# Swaps in an antibody Fv against a MoaD/ThiS family protein

The target was a MoaD/ThiS family protein: MRVIIQIPSALRGLTGNAHRVEVEAKTVGEALNALLEKFPAIERYIFDEQRRLRSFVNIFINERDIRTLNGLETRLNDSDRILILPAIAGGGDGWRKYI

The starting Fv (HC and LC mark its sequentially numbered heavy and light chains; unmarked residues are the target's): VH: QVQLQQWGAGLLKPSETLSLTCAVYGVSFDDDDWYWIRQPPGKGLEWIGEIDFDEITIYNPSLKSRVTISVDTSKNQFSLKLSSVTAADTAVYYCARPGFEPDSGKQTLSEIWGQGTMVTVSS VL: DIQMTQSPSSLSASVGDRVTITCRASQSVFELLNWYQQKPGKAPKLLIYAASNLSSGVPSRFSGSGSGTDFTLTISSLQPEDFATYYCQQSLIYPPTFGQGTKLEIK

Computed backbone of the complex, before any changes:
Amino acid sequence: MRVIIQIPSALRGLTGNAHRVEVEAKTVGEALNALLEKFPAIERYIFDEQRRLRSFVNIFINERDIRTLNGLETRLNDSDRILILPAIAGGGDGWRKYI
Amino acid sequence: QVQLQQWGAGLLKPSETLSLTCAVYGVSFDDDDWYWIRQPPGKGLEWIGEIDFDEITIYNPSLKSRVTISVDTSKNQFSLKLSSVTAADTAVYYCARPGFEPDSGKQTLSEIWGQGTMVTVSS
Amino acid sequence: DIQMTQSPSSLSASVGDRVTITCRASQSVFELLNWYQQKPGKAPKLLIYAASNLSSGVPSRFSGSGSGTDFTLTISSLQPEDFATYYCQQSLIYPPTFGQGTKLEIK
């Protein structure tokens, strides 16, 4: 599956200023691993030492939070869009209208 | 060279809507983010929100009920609206963006800021 | 929100001095810490991103260090154009938040 990962502004200095990165993966977890192979410096912001998603990192696939799906095992379709979004203080109050 | 110019009404009464526009000239980045930041006189900086060319917005939770950031891609313009203003909204308002060129992916990060617009809300 | 506390709030220094400004975050921000310079009547200017990387066009006399909660901006040999207010900003979580500022004045 060919999918696009959208990089948040805070991490672009660590991804060569890439806004979007295209990867091939079957699951969200595989997509994130493919991203980290290209840009290893961002790994510690995404995953803890036990390889779990950081609590302050949200991952969306086509406007849905993967925590409400199958987490990192969530399956991907061709041309899916993955958004990496840092946590917003106060929960979802400052959240954008359309993810 | 990329430049930001901003404009809008600088004097408002309580309960009015603040409306500011930021225009981009010399554009080299199509997919970058745009920020709005404000600074009350003699005080520190407060991030208001951001939008990208895909119109994905993120707002400061303290302002989210009153703020709208939008883009007009045909004009390379970004707008800020802040409704129901009070004297606490008196500040210099800035727009800002990353300063990279499209073919310079290994260059260091920079930012480009507008000149600032002083907005005063009468008490 | 992550609170950012700068120290000192102001200082006086002479041209040629080595100057150190510190910033403390209320929780770890890893290395996602920026430094800005602002002169009176002007917009802020990005100096340092990701704790230690110089922004484009910033002189090498500026350096940043630290990680987690404690960060330092250093000016190795102060120049006349360096008298300004300096702000740190965390970019780990929304909203990005700024320190209260450090005003650097000529002695």

All structures and binding outcomes here were computational estimates, and none has been measured.

## Trial 1

HC Phe100Leu + LC Tyr94Phe gave a poorer predicted binder than the start, which remained the template (the best design so far). HC Phe100 had rested against Asn17, whereas leucine found no lasting contact. LC Tyr94 had touched Pro86 and Ile88 and made backbone hydrogen bonds with Ala87 and Ala89, but phenylalanine kept only Ile88. Either swap could have been responsible.

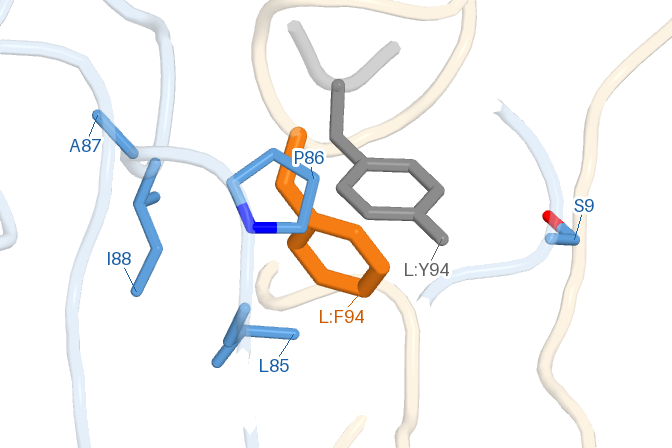
LC Tyr94Phe near target Pro86, Ala87 and Ile88, with the old side chain gray, the new one orange and target residues blue. These views use one predicted model apiece and draw its polar contacts as dashes; some don't hold up in repeat predictions, and the text doesn't count them.

## Trial 2

HC Asp31Thr + LC Ile93Asn brought a large predicted loss and was dropped. HC Asp31 had formed a salt bridge with Arg20 and a backbone hydrogen bond to His19, while LC Ile93 had lain against Ala87. The pair removed a charge and a hydrophobic side chain together. The variant could not be placed reliably on the target, so its contacts were unknown.

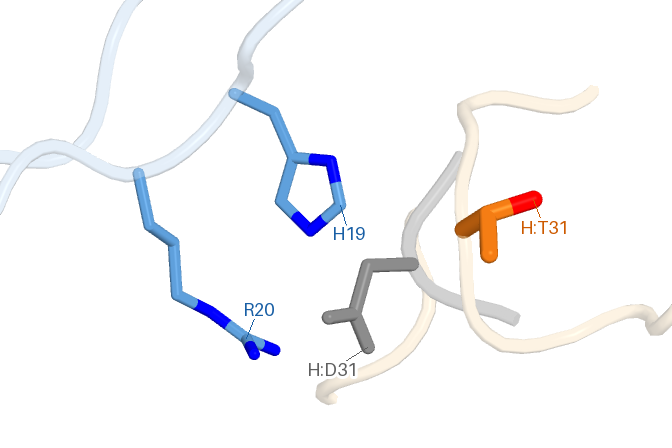
HC Asp31Thr beside target His19 and Arg20.

## Trial 3

With HC Phe53Pro + HC Glu55Gly, predicted binding was stronger, and this became the template. Neither original CDR-H2 residue had held a stable contact. Proline only grazed His19 and Arg20, but glycine paired its backbone with that of Tyr98. Nearby, HC Ile56 gained contact with Lys97, and HC Thr57 hydrogen-bonded to the Arg96 backbone. Proline and glycine both alter backbone preferences, so together they may have fitted the loop to the target's C-terminal tail.

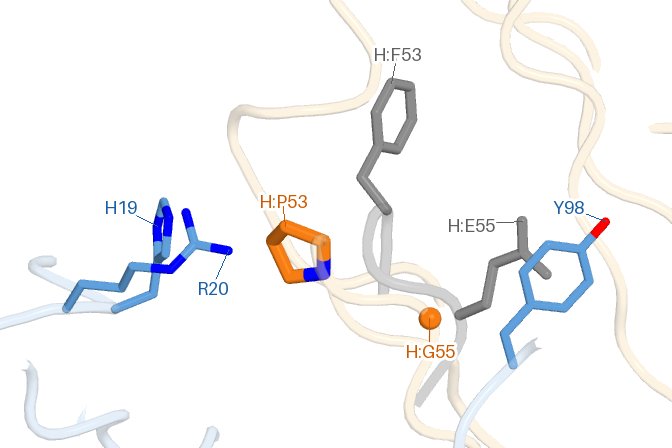
HC Phe53Pro + HC Glu55Gly with target His19, Arg20 and Tyr98.

## Trial 4

HC Asp31Phe left predicted binding about the same, so the template stayed. The backbone hydrogen bond to His19 disappeared, and the ring found no regular partner. HC Pro98 gained contact with Arg12, while HC Ile56 lost Lys97 and HC Tyr59 lost its backbone bond with Gly94. The aspartate appeared dispensable in this template.

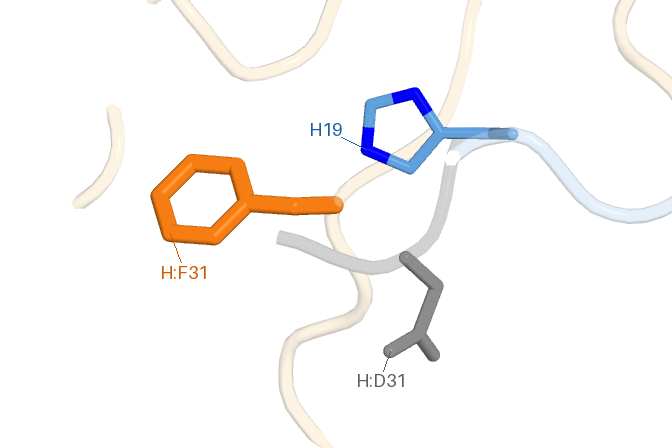
HC Asp31Phe next to target His19.

## Trial 5

HC Gly55Trp made little difference to predicted binding and was not kept. Tryptophan preserved the backbone bond with Tyr98 and added packing against Tyr98 and Ile99. However, HC Glu50 and HC Thr57 lost their hydrogen bonds to Ser9 and Arg96, and HC Ile58 came off Leu85. Gains and losses may have cancelled, and the bond with Tyr98 evidently did not require glycine.

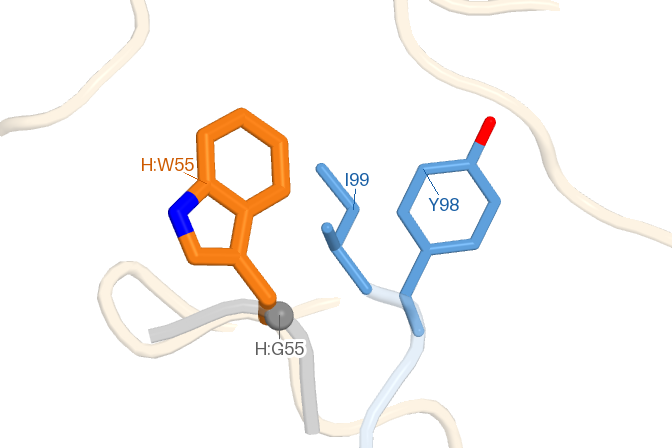
HC Gly55Trp alongside target Tyr98 and Ile99.

## Trial 6

The variant HC Ile58Asp + LC Tyr49Leu was expected to be a much weaker binder and was discarded. HC Ile58 had sat against Leu85 and Trp95, but aspartate merely brushed Tyr98. The LC framework swap gave up contact with Gly13. The Fv also shifted, losing salt bridges to Arg12 and Arg81 and a hydrogen bond to Gln6. Putting a charge against hydrophobic side chains was a plausible cause, though it was not tested alone.

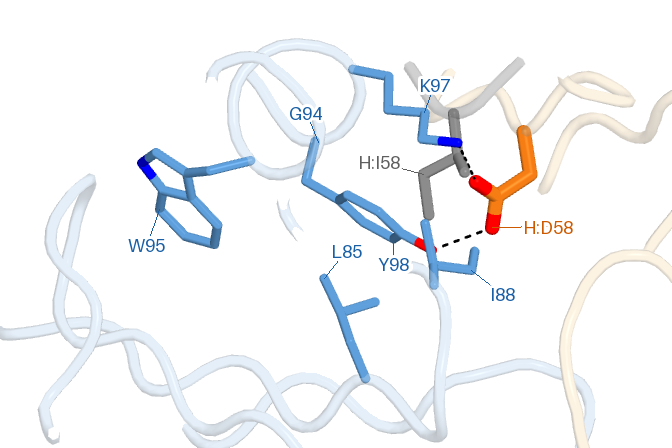
HC Ile58Asp among target Leu85, Trp95 and Tyr98.

## Trial 7

Predicted binding weakened with HC Asp32Gly, and the template was unchanged. This CDR-H1 aspartate had formed a salt bridge with Arg12, which glycine could not replace. CDR-H2 contacts with Gln6, Lys97 and Gly94 went too. The missing charge, a looser loop or both could have accounted for the result.

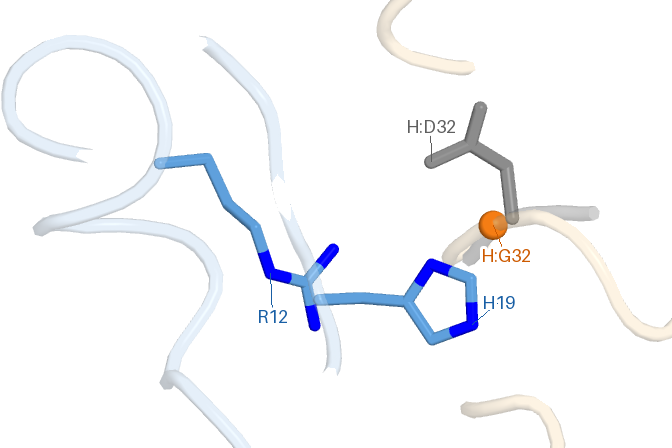
HC Asp32Gly near target Arg12 and His19.

## Trial 8

LC Tyr94Phe, now on its own, was a predicted loss and was set aside. Phenylalanine retained Pro86, Ile88 and the backbone bonds with Ala87 and Ala89, but no longer reached Leu85. The hydrogen bonds from HC Glu50 to Ser9 and from HC Gly55 to Tyr98 also disappeared. Since only a hydroxyl had been removed, that group probably helped seat this CDR-L3 ring and its surroundings.

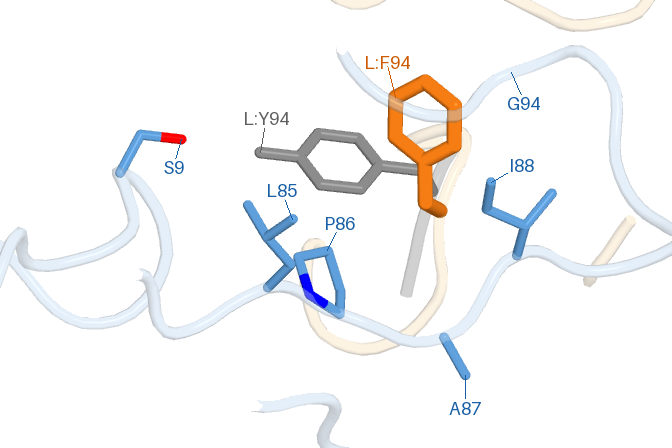
LC Tyr94Phe with target Ser9 and the stretch from Leu85 to Ile88.

## Trial 9

HC Pro53Gln + HC Gln107Asn produced a poorer predicted binder, so neither swap was kept. HC Gln53 packed against Arg20, which proline had only skimmed. In CDR-H3, shortening HC Gln107 by one methylene removed its contact with Gly16, and elsewhere HC Asp32 lost its salt bridge with Arg12. Those losses may have outweighed the new packing.

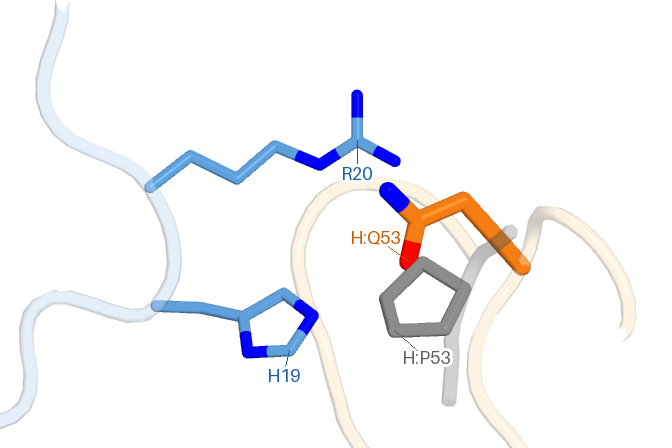
HC Pro53Gln beside target His19 and Arg20.

## Trial 10

HC Asp54Glu + HC Pro98Leu came out roughly level in predicted binding and was not adopted. Glutamate maintained the salt bridges with Arg20 and Arg81, suggesting that these flexible arginines accepted either acid. Leucine lay against Ser9, whereas proline had hardly reached Arg12. Other new contacts with Ser9, Ile88 and Arg12 were apparently offset by losses at Gly94, Leu11 and Ala10.

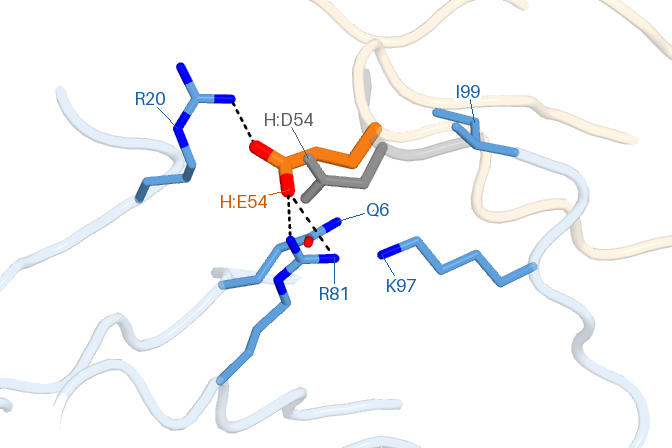
HC Asp54Glu with target Gln6, Arg20 and Arg81.

## Trial 11

HC Asp33Glu led to weaker predicted binding, and aspartate stayed. Glutamate kept the Arg12 salt bridge, hydrogen-bonded to the Ser9 backbone and touched Ser9 and His19. Farther away, contacts with Lys97, Gly94 and Leu11 gave way to others with Arg96 and Leu14. The contacts did not clearly explain the result, since the swapped residue itself had gained partners.

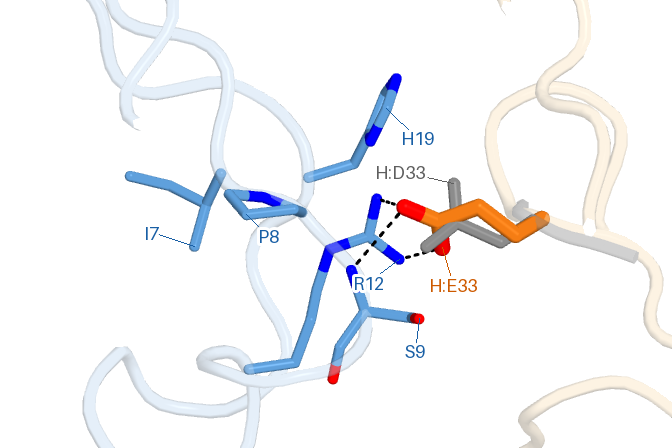
HC Asp33Glu near target Ser9, Arg12 and His19.

## Trial 12

LC Ser91Lys yielded a better predicted binder and joined the template. Both serine and lysine sat against Ala10, in a target helix. Elsewhere, HC Ile58 gained Ile88 and HC Tyr59 lost its backbone bond with Gly94. Lysine's long aliphatic stem may have covered the alanine better, but no salt bridge appeared, and the contacts left the reason uncertain.

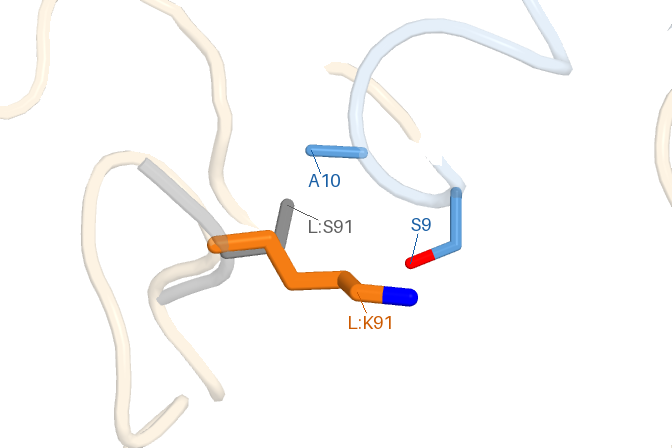
LC Ser91Lys next to target Ser9 and Ala10.

## Trial 13

HC Asp52Asn + HC Leu109Lys was a predicted gain, and both swaps were carried forward. Each position actually gave up a contact: asparagine lost the hydrogen bond to Gln6, and lysine traded packing against Gly13 for a faint touch on Asn17.

The Fv settled into a different position, however. HC Asp31 made a backbone hydrogen bond to Arg12, HC Asp33 met Ser9, and HC Tyr35 hydrogen-bonded to Ser9. Meanwhile HC Asp32 released Arg12, HC Gly55 released Tyr98, and HC Ile56 left Leu83. The benefit probably came from this rearrangement and could not be assigned to either swap.

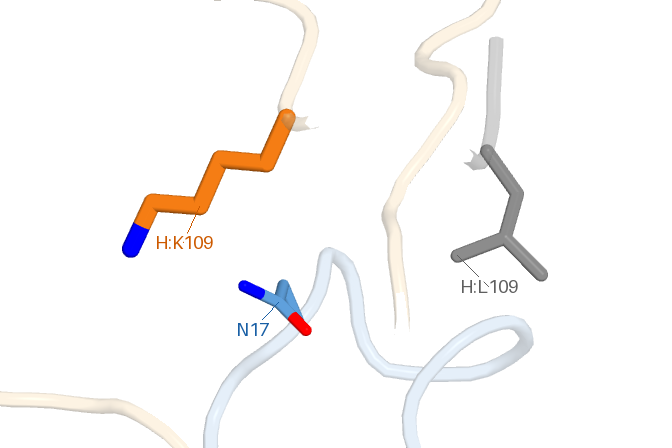
HC Leu109Lys near target Asn17, with the old binder overlaid on the new pose.

## Trial 14

With HC Asp31Asn + HC Ile58Thr, the Fv was expected to be a weaker binder, so the template stood. Asparagine lost the backbone bond to Arg12, and threonine touched Trp95 in place of Leu85. HC Tyr35 and HC Glu50 lost contacts with Ser9, and HC Tyr59 lost its backbone bond with Tyr98. As in trial 6, a more polar residue seemed ill suited to Leu85, although a second swap again clouded the comparison.

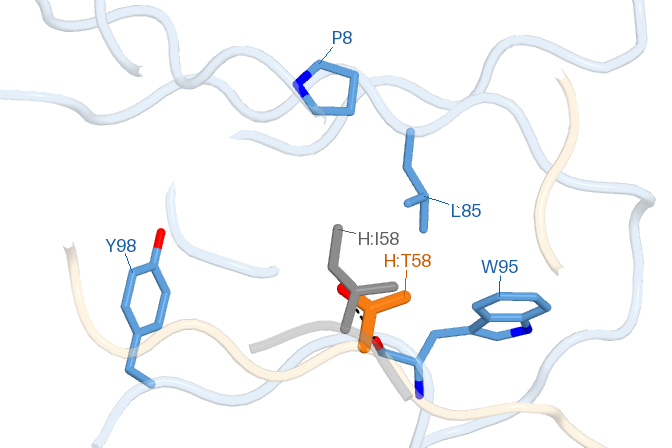
HC Ile58Thr among target Pro8, Leu85, Trp95 and Tyr98.

## Trial 15

Predicted binding was far weaker for HC Pro53Phe + LC Phe30Leu, which was rejected. The restored HC Phe53 touched His19, as proline had. In CDR-L1, LC Phe30 had spanned Tyr45, Arg54 and Phe56, while leucine reached only Tyr45. The Fv moved, gaining backbone bonds with Arg96 and Ala87 but losing contacts with Arg12 and Ser9. A broad ring probably suited that aromatic patch better, though the HC swap could also have contributed.

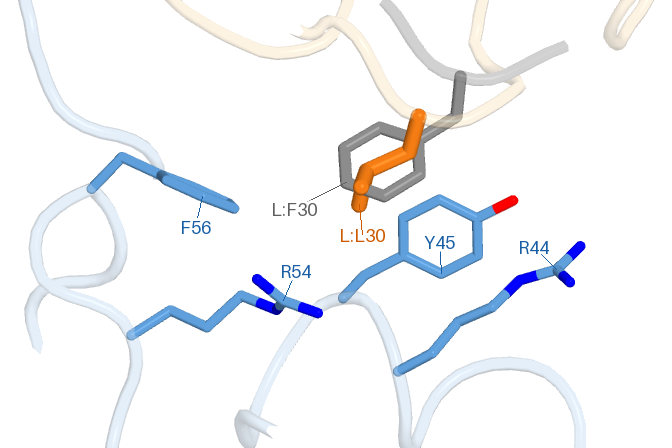
LC Phe30Leu with target Arg44, Tyr45, Arg54 and Phe56.

## Trial 16

HC Asp32Asn was essentially neutral for predicted binding and was not retained. In this template the aspartate had no persistent target contact, and neither did asparagine. Neighboring HC Asp31 lost its backbone bond to Arg12 at no evident cost. The charge seemed to matter little once the salt bridge had gone.

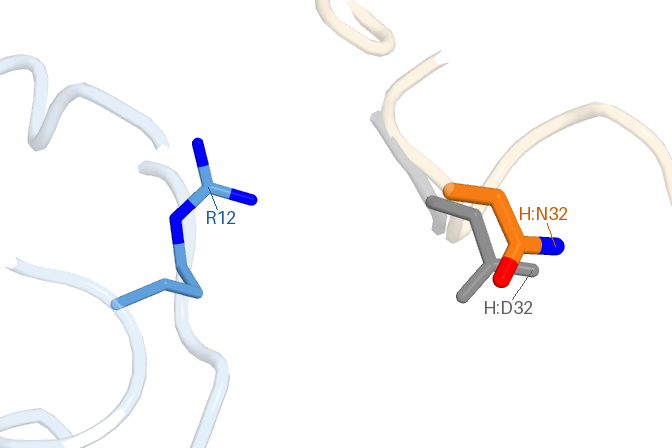
HC Asp32Asn near target Arg12.

## Trial 17

HC Asp32Glu resulted in a poorer predicted binder, leaving the template in place. Neither acid held a stable contact with the target, so contacts did not explain the difference. Because similarly sized asparagine had been tolerated, the loop may have been more sensitive to side-chain length than to charge.

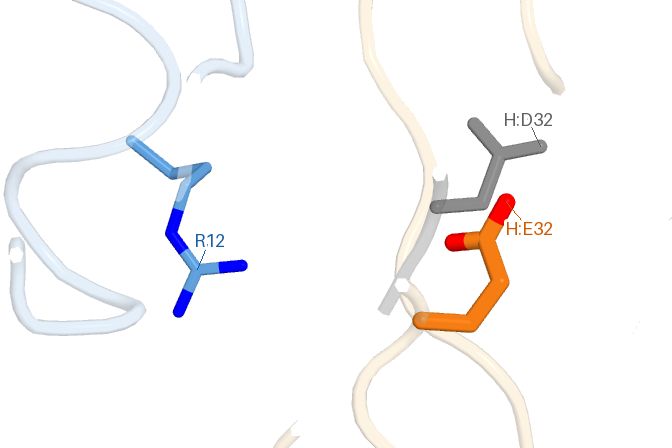
HC Asp32Glu near target Arg12.

## The final design and what the predictions favor

The best design came from trial 13 and was expected to be a much stronger binder than the start, with a confidently predicted interface. It carried HC Asp52Asn + HC Phe53Pro + HC Glu55Gly + HC Leu109Lys + LC Ser91Lys.

Final sequence: VH: QVQLQQWGAGLLKPSETLSLTCAVYGVSFDDDDWYWIRQPPGKGLEWIGEINPDGITIYNPSLKSRVTISVDTSKNQFSLKLSSVTAADTAVYYCARPGFEPDSGKQTKSEIWGQGTMVTVSS VL: DIQMTQSPSSLSASVGDRVTITCRASQSVFELLNWYQQKPGKAPKLLIYAASNLSSGVPSRFSGSGSGTDFTLTISSLQPEDFATYYCQQKLIYPPTFGQGTKLEIK

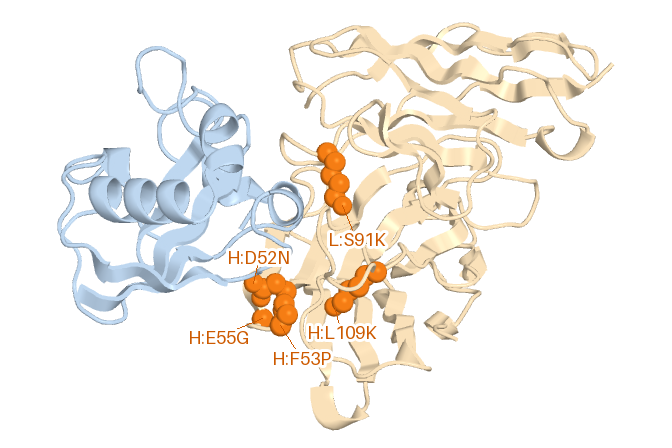
The whole final complex, with the target pale blue, the binder pale orange and side chains that differ from the start as orange spheres.

Around the target's Ser9 and Arg12, the predictions favor a polar network. HC Asp33 supplies the salt bridge to Arg12, while HC Tyr35, HC Glu50 and LC Tyr94 hydrogen-bond to Ser9. Tyrosine is preferred over phenylalanine at LC 94, where it also covers Pro8, Ala10 and Leu85 through Ala87. An acid at HC 54 complements Arg20, and lysine is favored over serine at LC 91.

Beyond that network, the models favor aromatic and hydrophobic side chains: LC Phe30 against Tyr45, Arg54 and Phe56, LC Ile93 against Phe56, Ala87 and Ile88, HC Ile58 against Leu85, and HC Phe100 over Gly13, Gly16 and Asn17. These preferences, like that for HC Pro53, rest on paired swaps and are less certain.

The predictions argue against shrinking those rings, making those isoleucines polar, lengthening HC Asp32 or HC Asp33 to glutamate, or putting glycine at HC 32. They also suggest judging a swap by the fit of the whole Fv, because extra contacts at one residue often came with losses elsewhere.